A helical minibinder for a DNA polymerase beta domain

A phenylalanine, flanked by a proline and a tyrosine, is the most distinctive residue of this target site, which runs from hydrophobic side chains to a scatter of acidic ones. The target is the DNA polymerase beta domain protein region from Caldicellulosiruptor, and the binder has 66 residues. Every structure and binding effect here is computed, with nothing measured.

Target sequence: MEQKTKFKDIQLRQDLEQITQELKKIYGDKLIKVILFGSYATEKYDLESDVDIAVLVDLDEDQLKKYEDSLDAIATEFGYKTLKVFSIIDFPFRKFEKLKEILPFYKSIEEKGIVLYG

Starting binder: NRLREIFRLKRAIIRYLLNAAEILLEVEKAVKSGGSVEEIIEKLGEASDNLHEAEKSAEELKRAKQ

This is the structural model for those sequences.
């Protein structure tokens, strides 16, 4: 289901699209989904709220470490650009799929998140 | 740098908490299937270690934000 019309902040939508493009560059075909979650996805945010982004990838847990610096660089770049805190966290897609009906954290992302890509 | 440290710590906290939760799901299955007490105690120790690391990371995050 399309969710693009839920964002009233045009600048935030543009920032999220740019972040998504950067994620595509670093993960390539391993990037499965990008999901905005947390207070920004439920419109319960304030000026101090993080912008929480879940990055679902076709990788195993031990493979995620080599992308940590790239994720930190994206978050830092957009943090300085926008004066917002972007919390970007990658997860193995297969683990997320197995646990999204069980673990409250994954379940919340699945049920209340806004899909940005995938 | 300070901003990178903040992002890294936030990611680590979430991973430690999720690890602990996944281990506790394994404990539940082991209890229901009659797993050994030794196995269950070991898994509980692993979950506890992850929670301790999450707490330690949270303390570091608090200092990094000051």
């Amino acid at each position: 289901m399309e969710q693009k019309t839920k964002f009233k902040d045009i600048q935030l939508r543009q920032d999220l699209e740019q972040i998504t493009q950067e994620l595509k560059k670093i993960y390539g075909d391993k990037l499965i989904k990008v999901i905005l979650f947390g207070s920004y996805a439920t419109e319960k945010y304030d000026l101090e709220s993080d912008v929480d982004i879940a990055v679902l990838v076709d990788l195993d847990e031990d493979q995620l470490k080599k992308y940590e610096d790239s994720l930190d660089a994206i978050a830092t770049e957009f943090g300085y650009k926008t004066l917002k805190v972007f919390s970007i966290i990658d997860f193995p897609f297969r683990k997320f799929e197995k646990l999204k009906e069980i673990l409250p954290f994954y379940k919340s992302i699945e049920e209340k998140g806004i899909v940005l890509y995938g | 740098n300070r901003l990178r440290e903040i992002f890294r710590l936030k990611r680590a906290i979430i991973r430690y908490l999720l690890n602990a939760a996944e281990i506790l799901l394994e404990v539940e299955k082991a209890v229901k299937s009659g797993g050994s007490v030794e196995e269950i105690i070991e898994k509980l120790g692993e979950a506890s270690d992850n929670l301790h690391e999450a707490e330690k990371s949270a303390e570091e995050l608090k200092r990094a934000k000051q």

Each step mutates the parent, the best binder so far.

Step 1. Q: Binder Glu28, in the first helix, has no steady contact with the target. Does p.Glu28Thr weaken or strengthen binding? A: Neither; predicted binding is steady, and the parent stays. Thr28 makes no lasting contact either, so the lost charge probably matters little to the target.

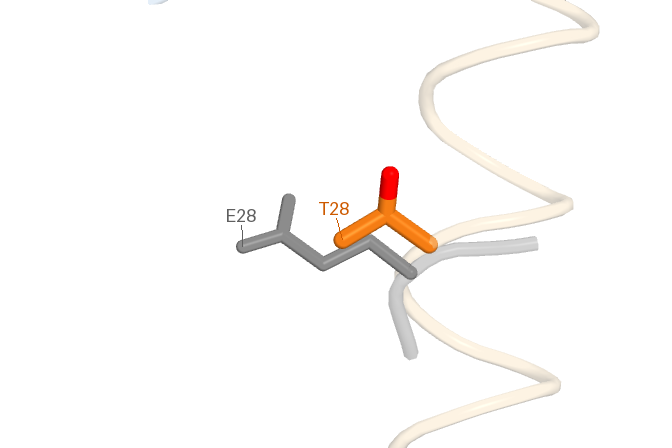
Close-up of p.Glu28Thr, with the old side chain gray and the new one orange; target residues, blue in these close-ups, are too distant to be drawn here. Throughout, dashed lines are the polar contacts of just the one model drawn; the text goes by what most predictions agree on, which may be fewer bonds.

Step 2. Q: Binder Phe7 rests on target Ala75, Thr76 and Val85, Arg8 grazes target Asp72, and Lys10 forms a salt bridge with target Asp50. Would ordering p.Phe7Glu/p.Arg8Ser/p.Lys10Arg give us a better binder? A: No, a worse one by prediction, so the parent stays. Arg10 keeps the bridge and Ser8 loses touch. Glu7 meets target Ala75 and Ser87 and hydrogen-bonds to the Ile88 backbone, but lies close to Asp72. Repulsion between these acids is a plausible cost, though no mutation is isolated.

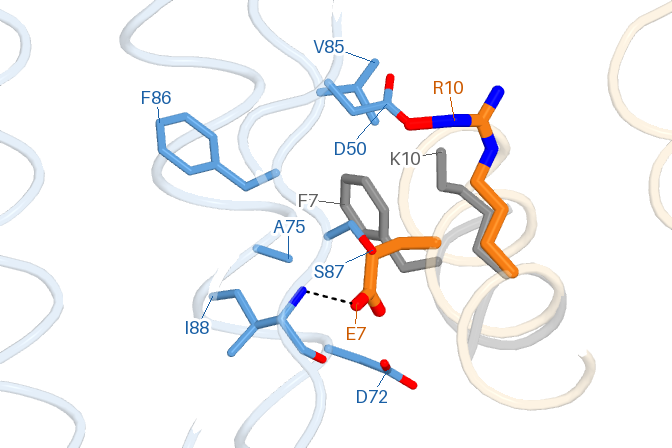
Close-up of p.Phe7Glu/p.Lys10Arg with target Asp50, Asp72, Ala75, Val85, Ser87 and Ile88.

Step 3. Q: Binder Leu18 lies against target Phe91, Phe105 and Tyr106. Would the p.Leu18Glu variant bind weaker than the parent, or stronger? A: Far weaker, by prediction, and it is dropped. The binder can no longer be placed reliably on the target. A carboxylate among aromatic rings would give up its water with no charged partner in return, which likely explains the loss.

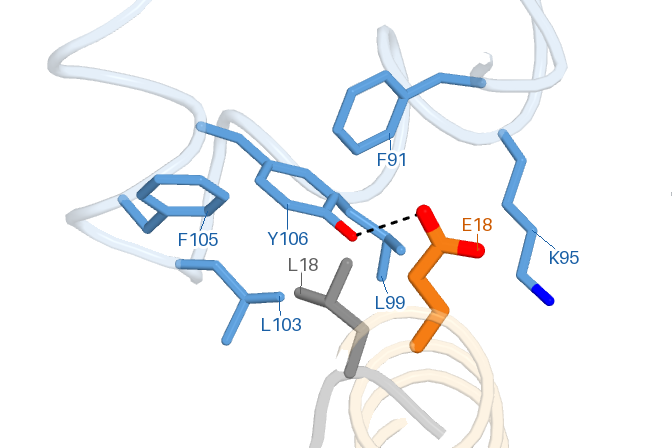
Close-up of p.Leu18Glu with target Phe91, Leu103, Phe105 and Tyr106.

Step 4. Q: Binder Lys65, late in the second helix, holds no steady target contact. Does p.Lys65Arg weaken or strengthen binding? A: It strengthens predicted binding, giving a new parent. Arg65 forms a salt bridge with target Asp50, while binder Lys10 adds a bridge to target Asp52 and leans on Ser87. The charge is unchanged, so arginine's longer reach and broad guanidinium group probably make the difference.

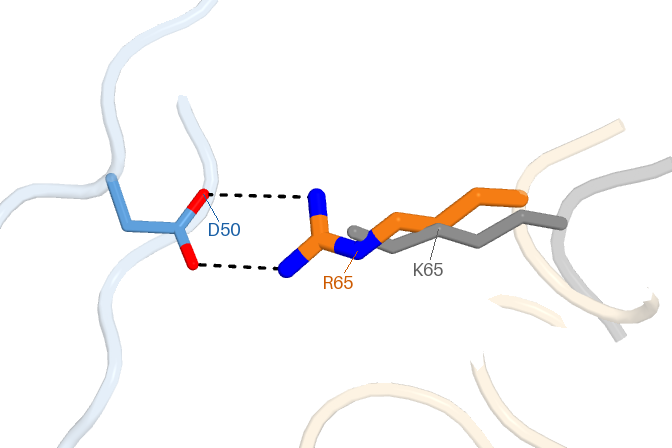
Close-up of p.Lys65Arg with target Asp50.

Step 5. Q: Binder Arg15 engages the side chain and backbone of target Asp90, Leu17 has no stable partner, and Ala21 touches target Leu103. Would ordering p.Arg15Lys/p.Leu17Tyr/p.Ala21Glu give us a better binder? A: Yes, a better one is predicted, and all three carry forward. Lys15 keeps the backbone hydrogen bond, moves its salt bridge to target Glu61 and touches Phe91. Glu21 lies on target Pro104 and Phe105 and hydrogen-bonds to the latter's backbone, while Tyr17 stays clear. Either new polar link could help, but the credit cannot be divided.

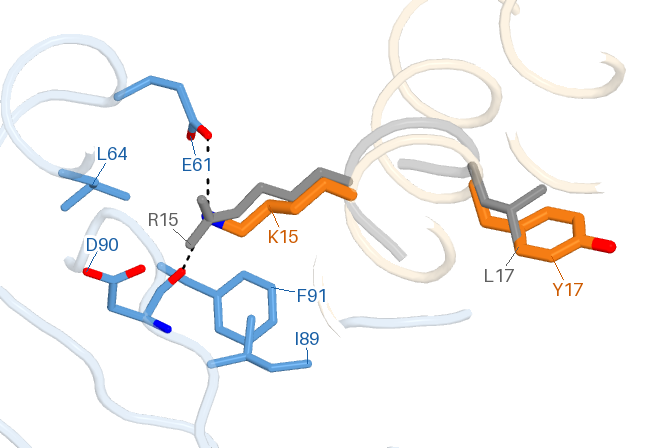
Close-up of p.Arg15Lys/p.Leu17Tyr with target Glu61, Leu64, Ile89, Asp90 and Phe91.

Step 6. Q: Binder Arg4 rests on target Asp72, Lys10 bridges to target Asp50 and Asp52, Glu22 to target Lys95, and Arg65 to target Asp50. Would p.Arg4Lys/p.Lys10Asn/p.Glu22Trp/p.Arg65Lys bind weaker than the parent, or stronger? A: Much weaker, the prediction says, so the parent stays. Lys4 gains a bridge to target Asp69 and Trp22 settles on target Leu99 and Leu103, but the bridges from binder positions 10, 22 and 65 all vanish. Their combined loss probably outweighs the additions.

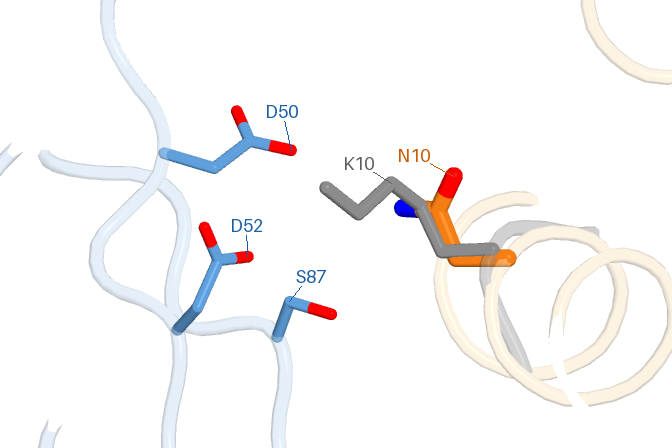
Close-up of p.Lys10Asn with target Asp50, Asp52 and Ser87.

Step 7. Q: Binder Glu39, in the second helix, has no lasting target contact. Does p.Glu39Val weaken or strengthen binding? A: Neither; computed binding holds level, and the parent is kept. Val39 also stays off the target, which likely explains the indifference, although binder Lys10 loses some packing against target Asp50.

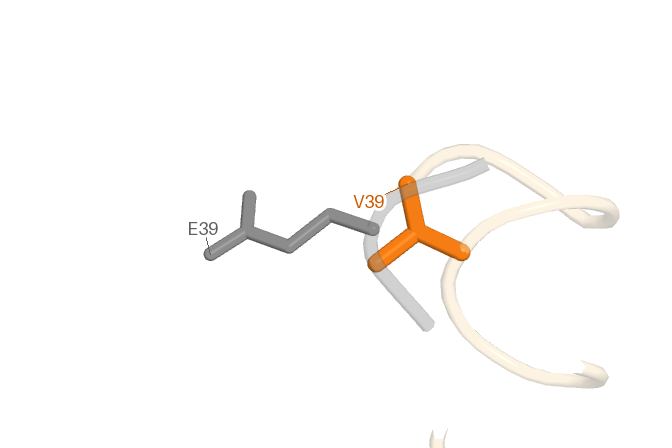
Close-up of p.Glu39Val, with no target residue near enough to draw.

Step 8. Q: Binder Asn1, at the chain's tip, brushes target Tyr80, while Arg11 lies along target Glu68 and Ile89 and bridges to Asp72. Would ordering p.Asn1Tyr/p.Arg11Phe give us a better binder? A: No, a far worse one is expected, and it is dropped. Tyr1 makes a backbone hydrogen bond with target Tyr80. Phe11 keeps only target Ile89, and binder Phe7 shifts from target Thr76 and Val85 to Leu71 and Ile88. The missing charge is a likely cause, though two mutations are in play.

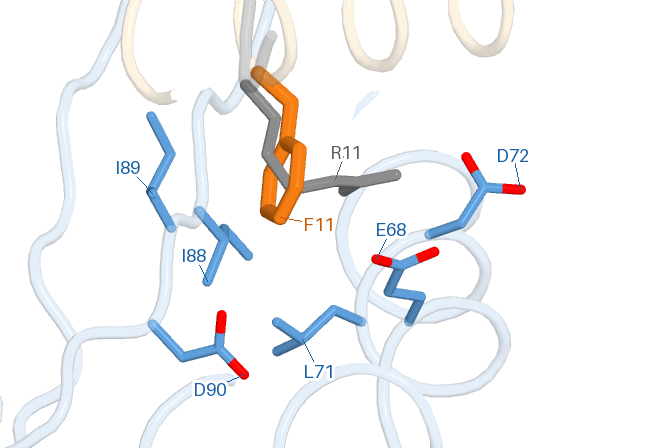
Close-up of p.Arg11Phe with target Glu68, Leu71, Asp72, Ile88 and Ile89.

Step 9. Q: Binder Arg11 still touches target Glu68, Asp72 and Ile89. Would p.Arg11Met alone bind weaker than the parent, or stronger? A: Far weaker in the model, so Arg11 stays. Met11 retains target Ile89 but loses both acids, and binder Lys15 loses its bridge to target Glu61. Methionine mimics arginine's hydrophobic stem without its head, which suggests that the guanidinium group is what counts.

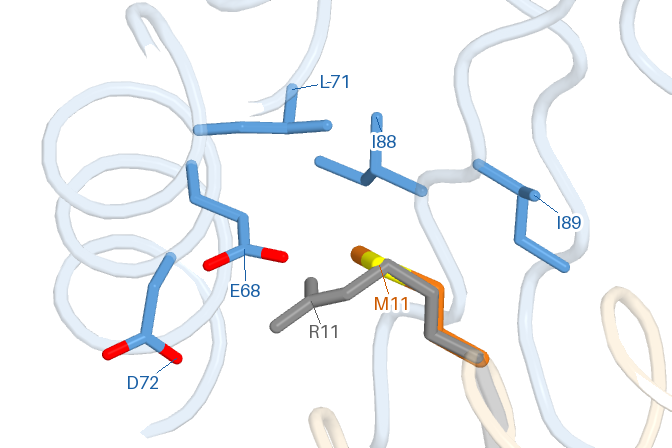
Close-up of p.Arg11Met with target Glu68, Asp72, Ile88 and Ile89.

Step 10. Q: Binder Leu3 touches target Tyr80, Leu18 the target's aromatic cluster, Glu21 target Pro104 and Phe105, and Glu22 target Lys95 and Leu103. Does p.Leu3Met/p.Leu18Asn/p.Glu21Ala/p.Glu22Asp weaken or strengthen binding? A: It greatly weakens predicted binding and is discarded. No trustworthy arrangement of the complex emerges, so there are no contacts to interpret. A polar residue at binder position 18 echoes step 3, but the other mutations may contribute.

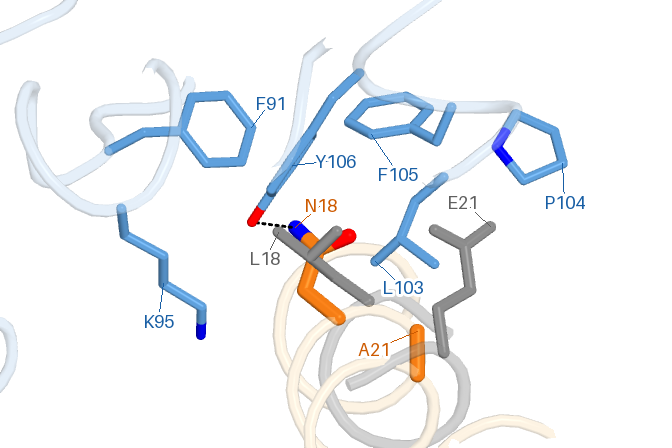
Close-up of p.Leu18Asn/p.Glu21Ala with target Phe91, Leu103, Pro104, Phe105 and Tyr106.

Step 11. Q: Binder Phe7 covers target Asp72, Ala75, Thr76 and Val85, Ile14 meets target Ile89, Phe91 and Phe105, and Glu21 holds the target Phe105 backbone. Would ordering p.Phe7Leu/p.Ile14Phe/p.Glu21Pro give us a better binder? A: No, the prediction is worse, and the parent stays. Leu7 sits on target Ala75, Phe14 trades target Phe91 for Phe37, and Pro21 merely skims target Leu103. Proline removes the hydrogen bond and tends to distort a helix, making it one suspect.

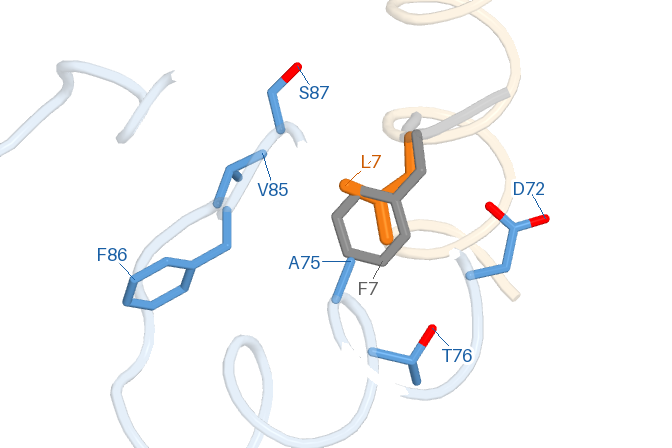
Close-up of p.Phe7Leu, one of this step's mutations, with target Asp72, Ala75, Thr76 and Val85.

Step 12. Q: Binder Phe7 has those same contacts around target Ala75. Would p.Phe7Leu alone bind weaker than the parent, or stronger? A: Stronger, by prediction, and it becomes the parent. Leu7 rests on target Ala75, and binder Leu3 takes over target Thr76 and Val85, although Lys15 slips off target Phe91. The smaller hydrophobic side chain perhaps lets the helix seat better. The loss in step 11 therefore seems to come from Phe14, Pro21 or both.

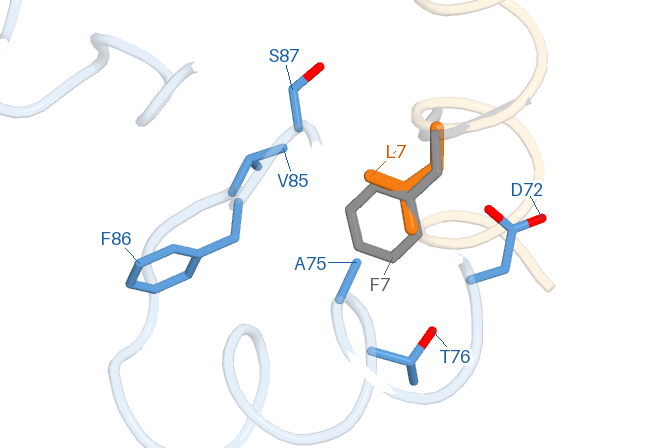
Close-up of p.Phe7Leu with target Asp72, Ala75, Thr76 and Val85.

Step 13. Q: Binder Asn1 only grazes target Tyr80, and Glu28 has no steady partner. Does p.Asn1Ser/p.Glu28Thr weaken or strengthen binding? A: It strengthens modelled binding, and both carry forward. Neither new residue adds a contact, but binder Arg4 now hydrogen-bonds to target Thr76, and Arg11 to the target Ile88 backbone. Thr28 was neutral in an earlier parent, hinting at Ser1, yet the local contacts do not explain the gain.

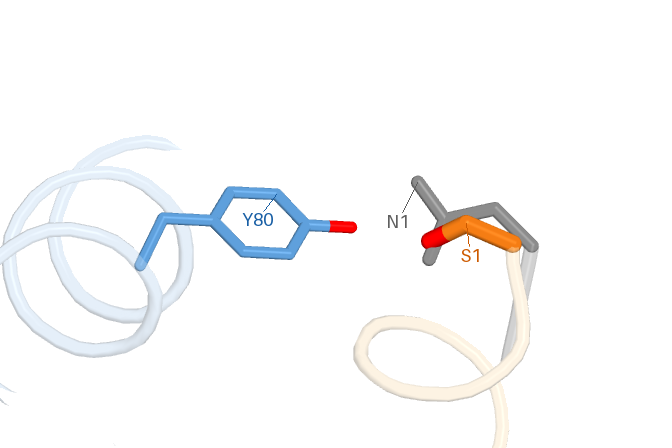
Close-up of p.Asn1Ser with target Tyr80.

Step 14. Q: Binder Arg11 holds target Glu68, Asp72, Ile88 and Ile89, Lys15 bridges to target Glu61, Glu22 to target Lys95, and Leu25 touches target Ile102 and Leu103. Would ordering p.Arg11Lys/p.Lys15Tyr/p.Glu22Phe/p.Leu25Val give us a better binder? A: No, a worse one is computed, so the parent stays. Lys11 keeps target Asp72 and Ile89 but loses the others. Tyr15 engages target Ile89, Asp90 and Phe91, Phe22 meets target Leu99, and Val25 keeps only target Ile102. The new aromatic packing apparently cannot repay the lost polar links, including the bridges to target Glu61 and Lys95.

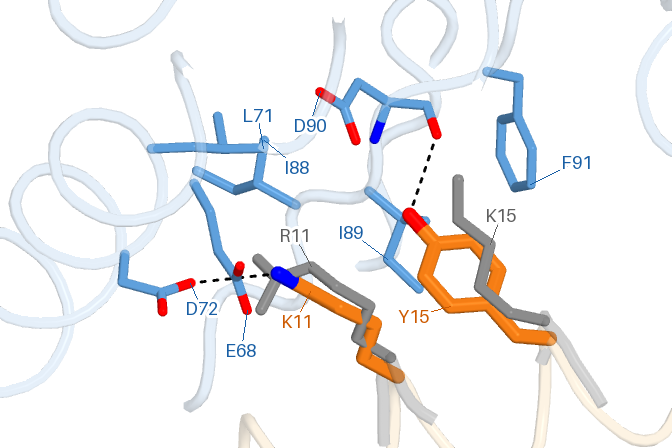
Close-up of p.Arg11Lys/p.Lys15Tyr with target Glu68, Asp72, Ile89, Asp90 and Phe91.

Step 15. Q: Binder Leu3 nestles against target Thr76, Tyr80 and Val85, Lys10 bridges to target Asp50 and Asp52, and Arg11 spans target Glu68, Asp72, Ile88 and Ile89. Would p.Leu3Phe/p.Lys10Arg/p.Arg11Lys bind weaker than the parent, or stronger? A: Far weaker, as predicted here, and it is dropped. Phe3 exchanges target Tyr80 for Gly79, and Arg10 keeps its bridges but leaves target Ser87. Lys11 again loses target Glu68 and Ile88, and binder Arg4 and Leu7 come off target Asp72. Conserving charge seems insufficient, though blame cannot be assigned singly.

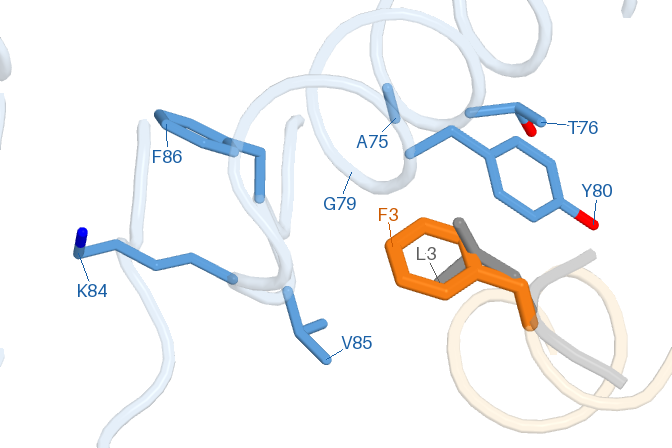
Close-up of p.Leu3Phe with target Thr76, Gly79, Tyr80 and Val85.

Step 16. Q: Binder Glu38, in the second helix, makes no stable target contact. Does p.Glu38Arg weaken or strengthen binding? A: Neither; expected binding is about the same, and the parent stays. Arg38 finds no partner either. Positive charge probably helps against this acidic site only when it can reach an acid.

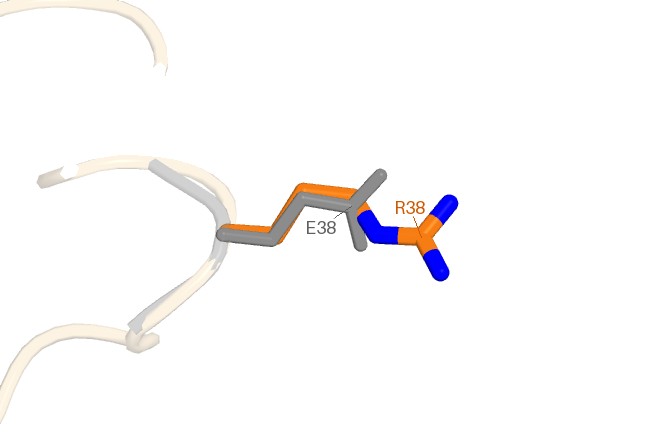
Close-up of p.Glu38Arg, with no target residue near enough to draw.

Step 17. Q: Binder Leu3 touches target Thr76, Tyr80 and Val85, Arg11 bridges to target Asp72, and Arg65 to target Asp50. Would ordering p.Leu3Met/p.Arg11Lys/p.Arg65Lys give us a better binder? A: No, the prediction is far worse, and the parent is kept. Met3 lies on target Gly79 and Tyr80, and Lys65 retains its bridge, but Lys11 holds only target Ile89. Every variant lacking binder Arg11 has fared worse, which points to that loss, though reversing step 4 may also cost something.

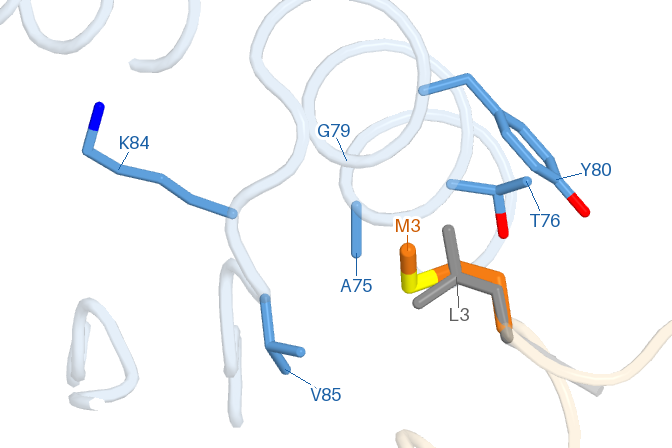
Close-up of p.Leu3Met with target Thr76, Gly79, Tyr80 and Val85.

Step 18. Q: Binder Arg4 contacts target Asp72 and Thr76, Ile13 has no steady partner, Leu18 meets target Phe91, Phe105 and Tyr106, and Leu25 target Ile102 and Leu103. Would p.Arg4Leu/p.Ile13Thr/p.Leu18Val/p.Leu25His bind weaker than the parent, or stronger? A: Stronger, by prediction, and all four carry forward. Leu4 keeps target Asp72, Val18 target Phe105 and Tyr106, and His25 target Ile102, while Thr13 stays clear. The mutated positions lose contacts, but binder Arg8 now bridges to target Asp72, and Arg11 to target Glu68. The gain may come from this rearrangement, with no single mutation isolated.

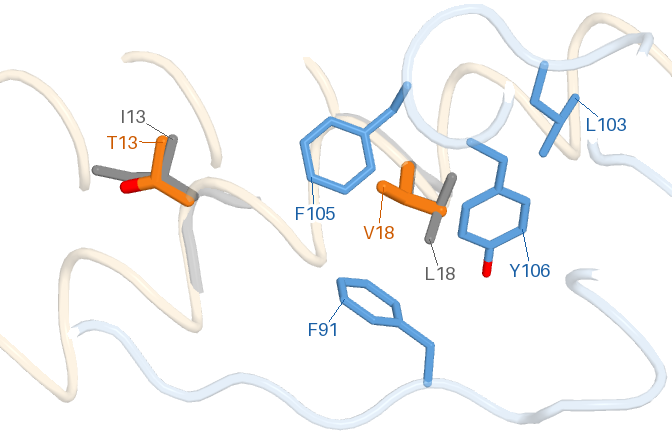
Close-up of p.Ile13Thr/p.Leu18Val with target Phe91, Leu103, Phe105 and Tyr106.

Step 19. Q: Binder Arg8 bridges to target Asp72, Lys15 to target Glu61 and Asp90, and Val18 touches target Phe105 and Tyr106. Does p.Arg8Lys/p.Lys15Arg/p.Val18Ala weaken or strengthen binding? A: It weakens predicted binding, so the parent stays. Lys8 keeps its bridge, but Arg15 loses target Glu61, Ala18 loses target Tyr106, and binder Ile14 leaves target Phe91. Thinner hydrophobic packing and the missing bridge are both plausible causes.

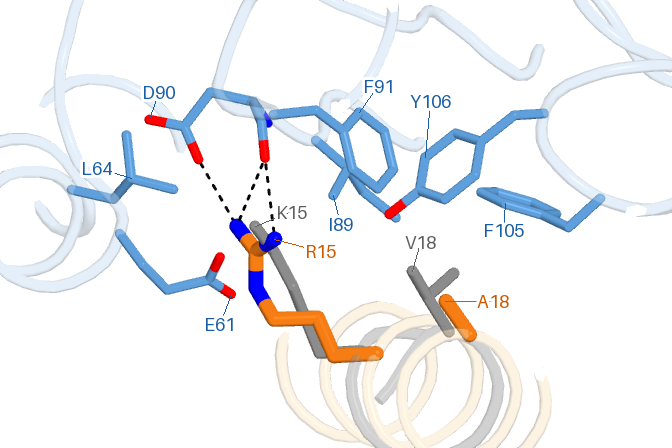
Close-up of p.Lys15Arg/p.Val18Ala with target Glu61, Asp90, Phe91, Phe105 and Tyr106.

The best design overall comes from step 18. Its predicted binding is far better than the starting binder's, and its interface is modelled with confidence.

Final binder: SRLLEILRLKRATIKYYVNAEEILHEVTKAVKSGGSVEEIIEKLGEASDNLHEAEKSAEELKRARQ

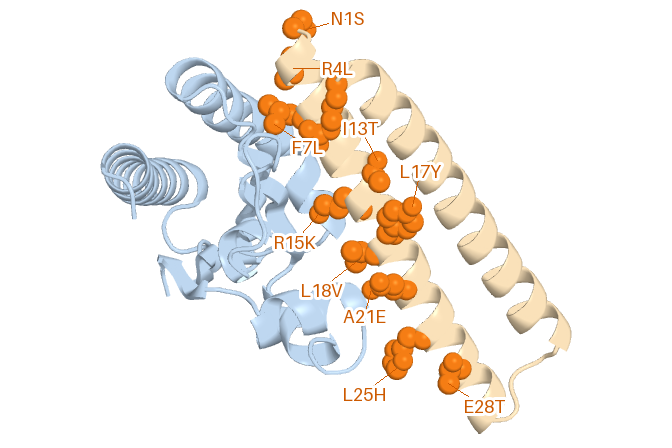
The whole final complex, with the target pale blue, the binder pale orange, and side chains that differ from the start as orange spheres.

What does this target want? The predictions favor one binder helix that interleaves hydrophobic and charged side chains. They favor leucines at binder positions 3 and 7 against the target helix bearing Ala75, Thr76 and Tyr80, and Ile14 with valine or leucine at position 18 against the patch around target Phe105. Binder Glu21 reaches that phenylalanine's backbone, and Glu22 pairs with target Lys95.

Among the positive charges, the clearest predicted preferences are for binder Arg11, between target Glu68 and Asp72, and Arg65, at target Asp50. With less direct evidence, the predictions also favor binder Arg8 at target Asp72, Lys10 at target Asp50 and Asp52, and Lys15 at target Glu61 and Asp90.

They disfavor replacing binder Arg11 or putting an acid at position 18. From combined mutations only, they also caution against asparagine or alanine at binder position 18, an acid at 7, proline at 21, and trading salt bridges for aromatic bulk. Single changes at binder positions 28, 38 and 39, away from the target, leave predicted binding about where it is.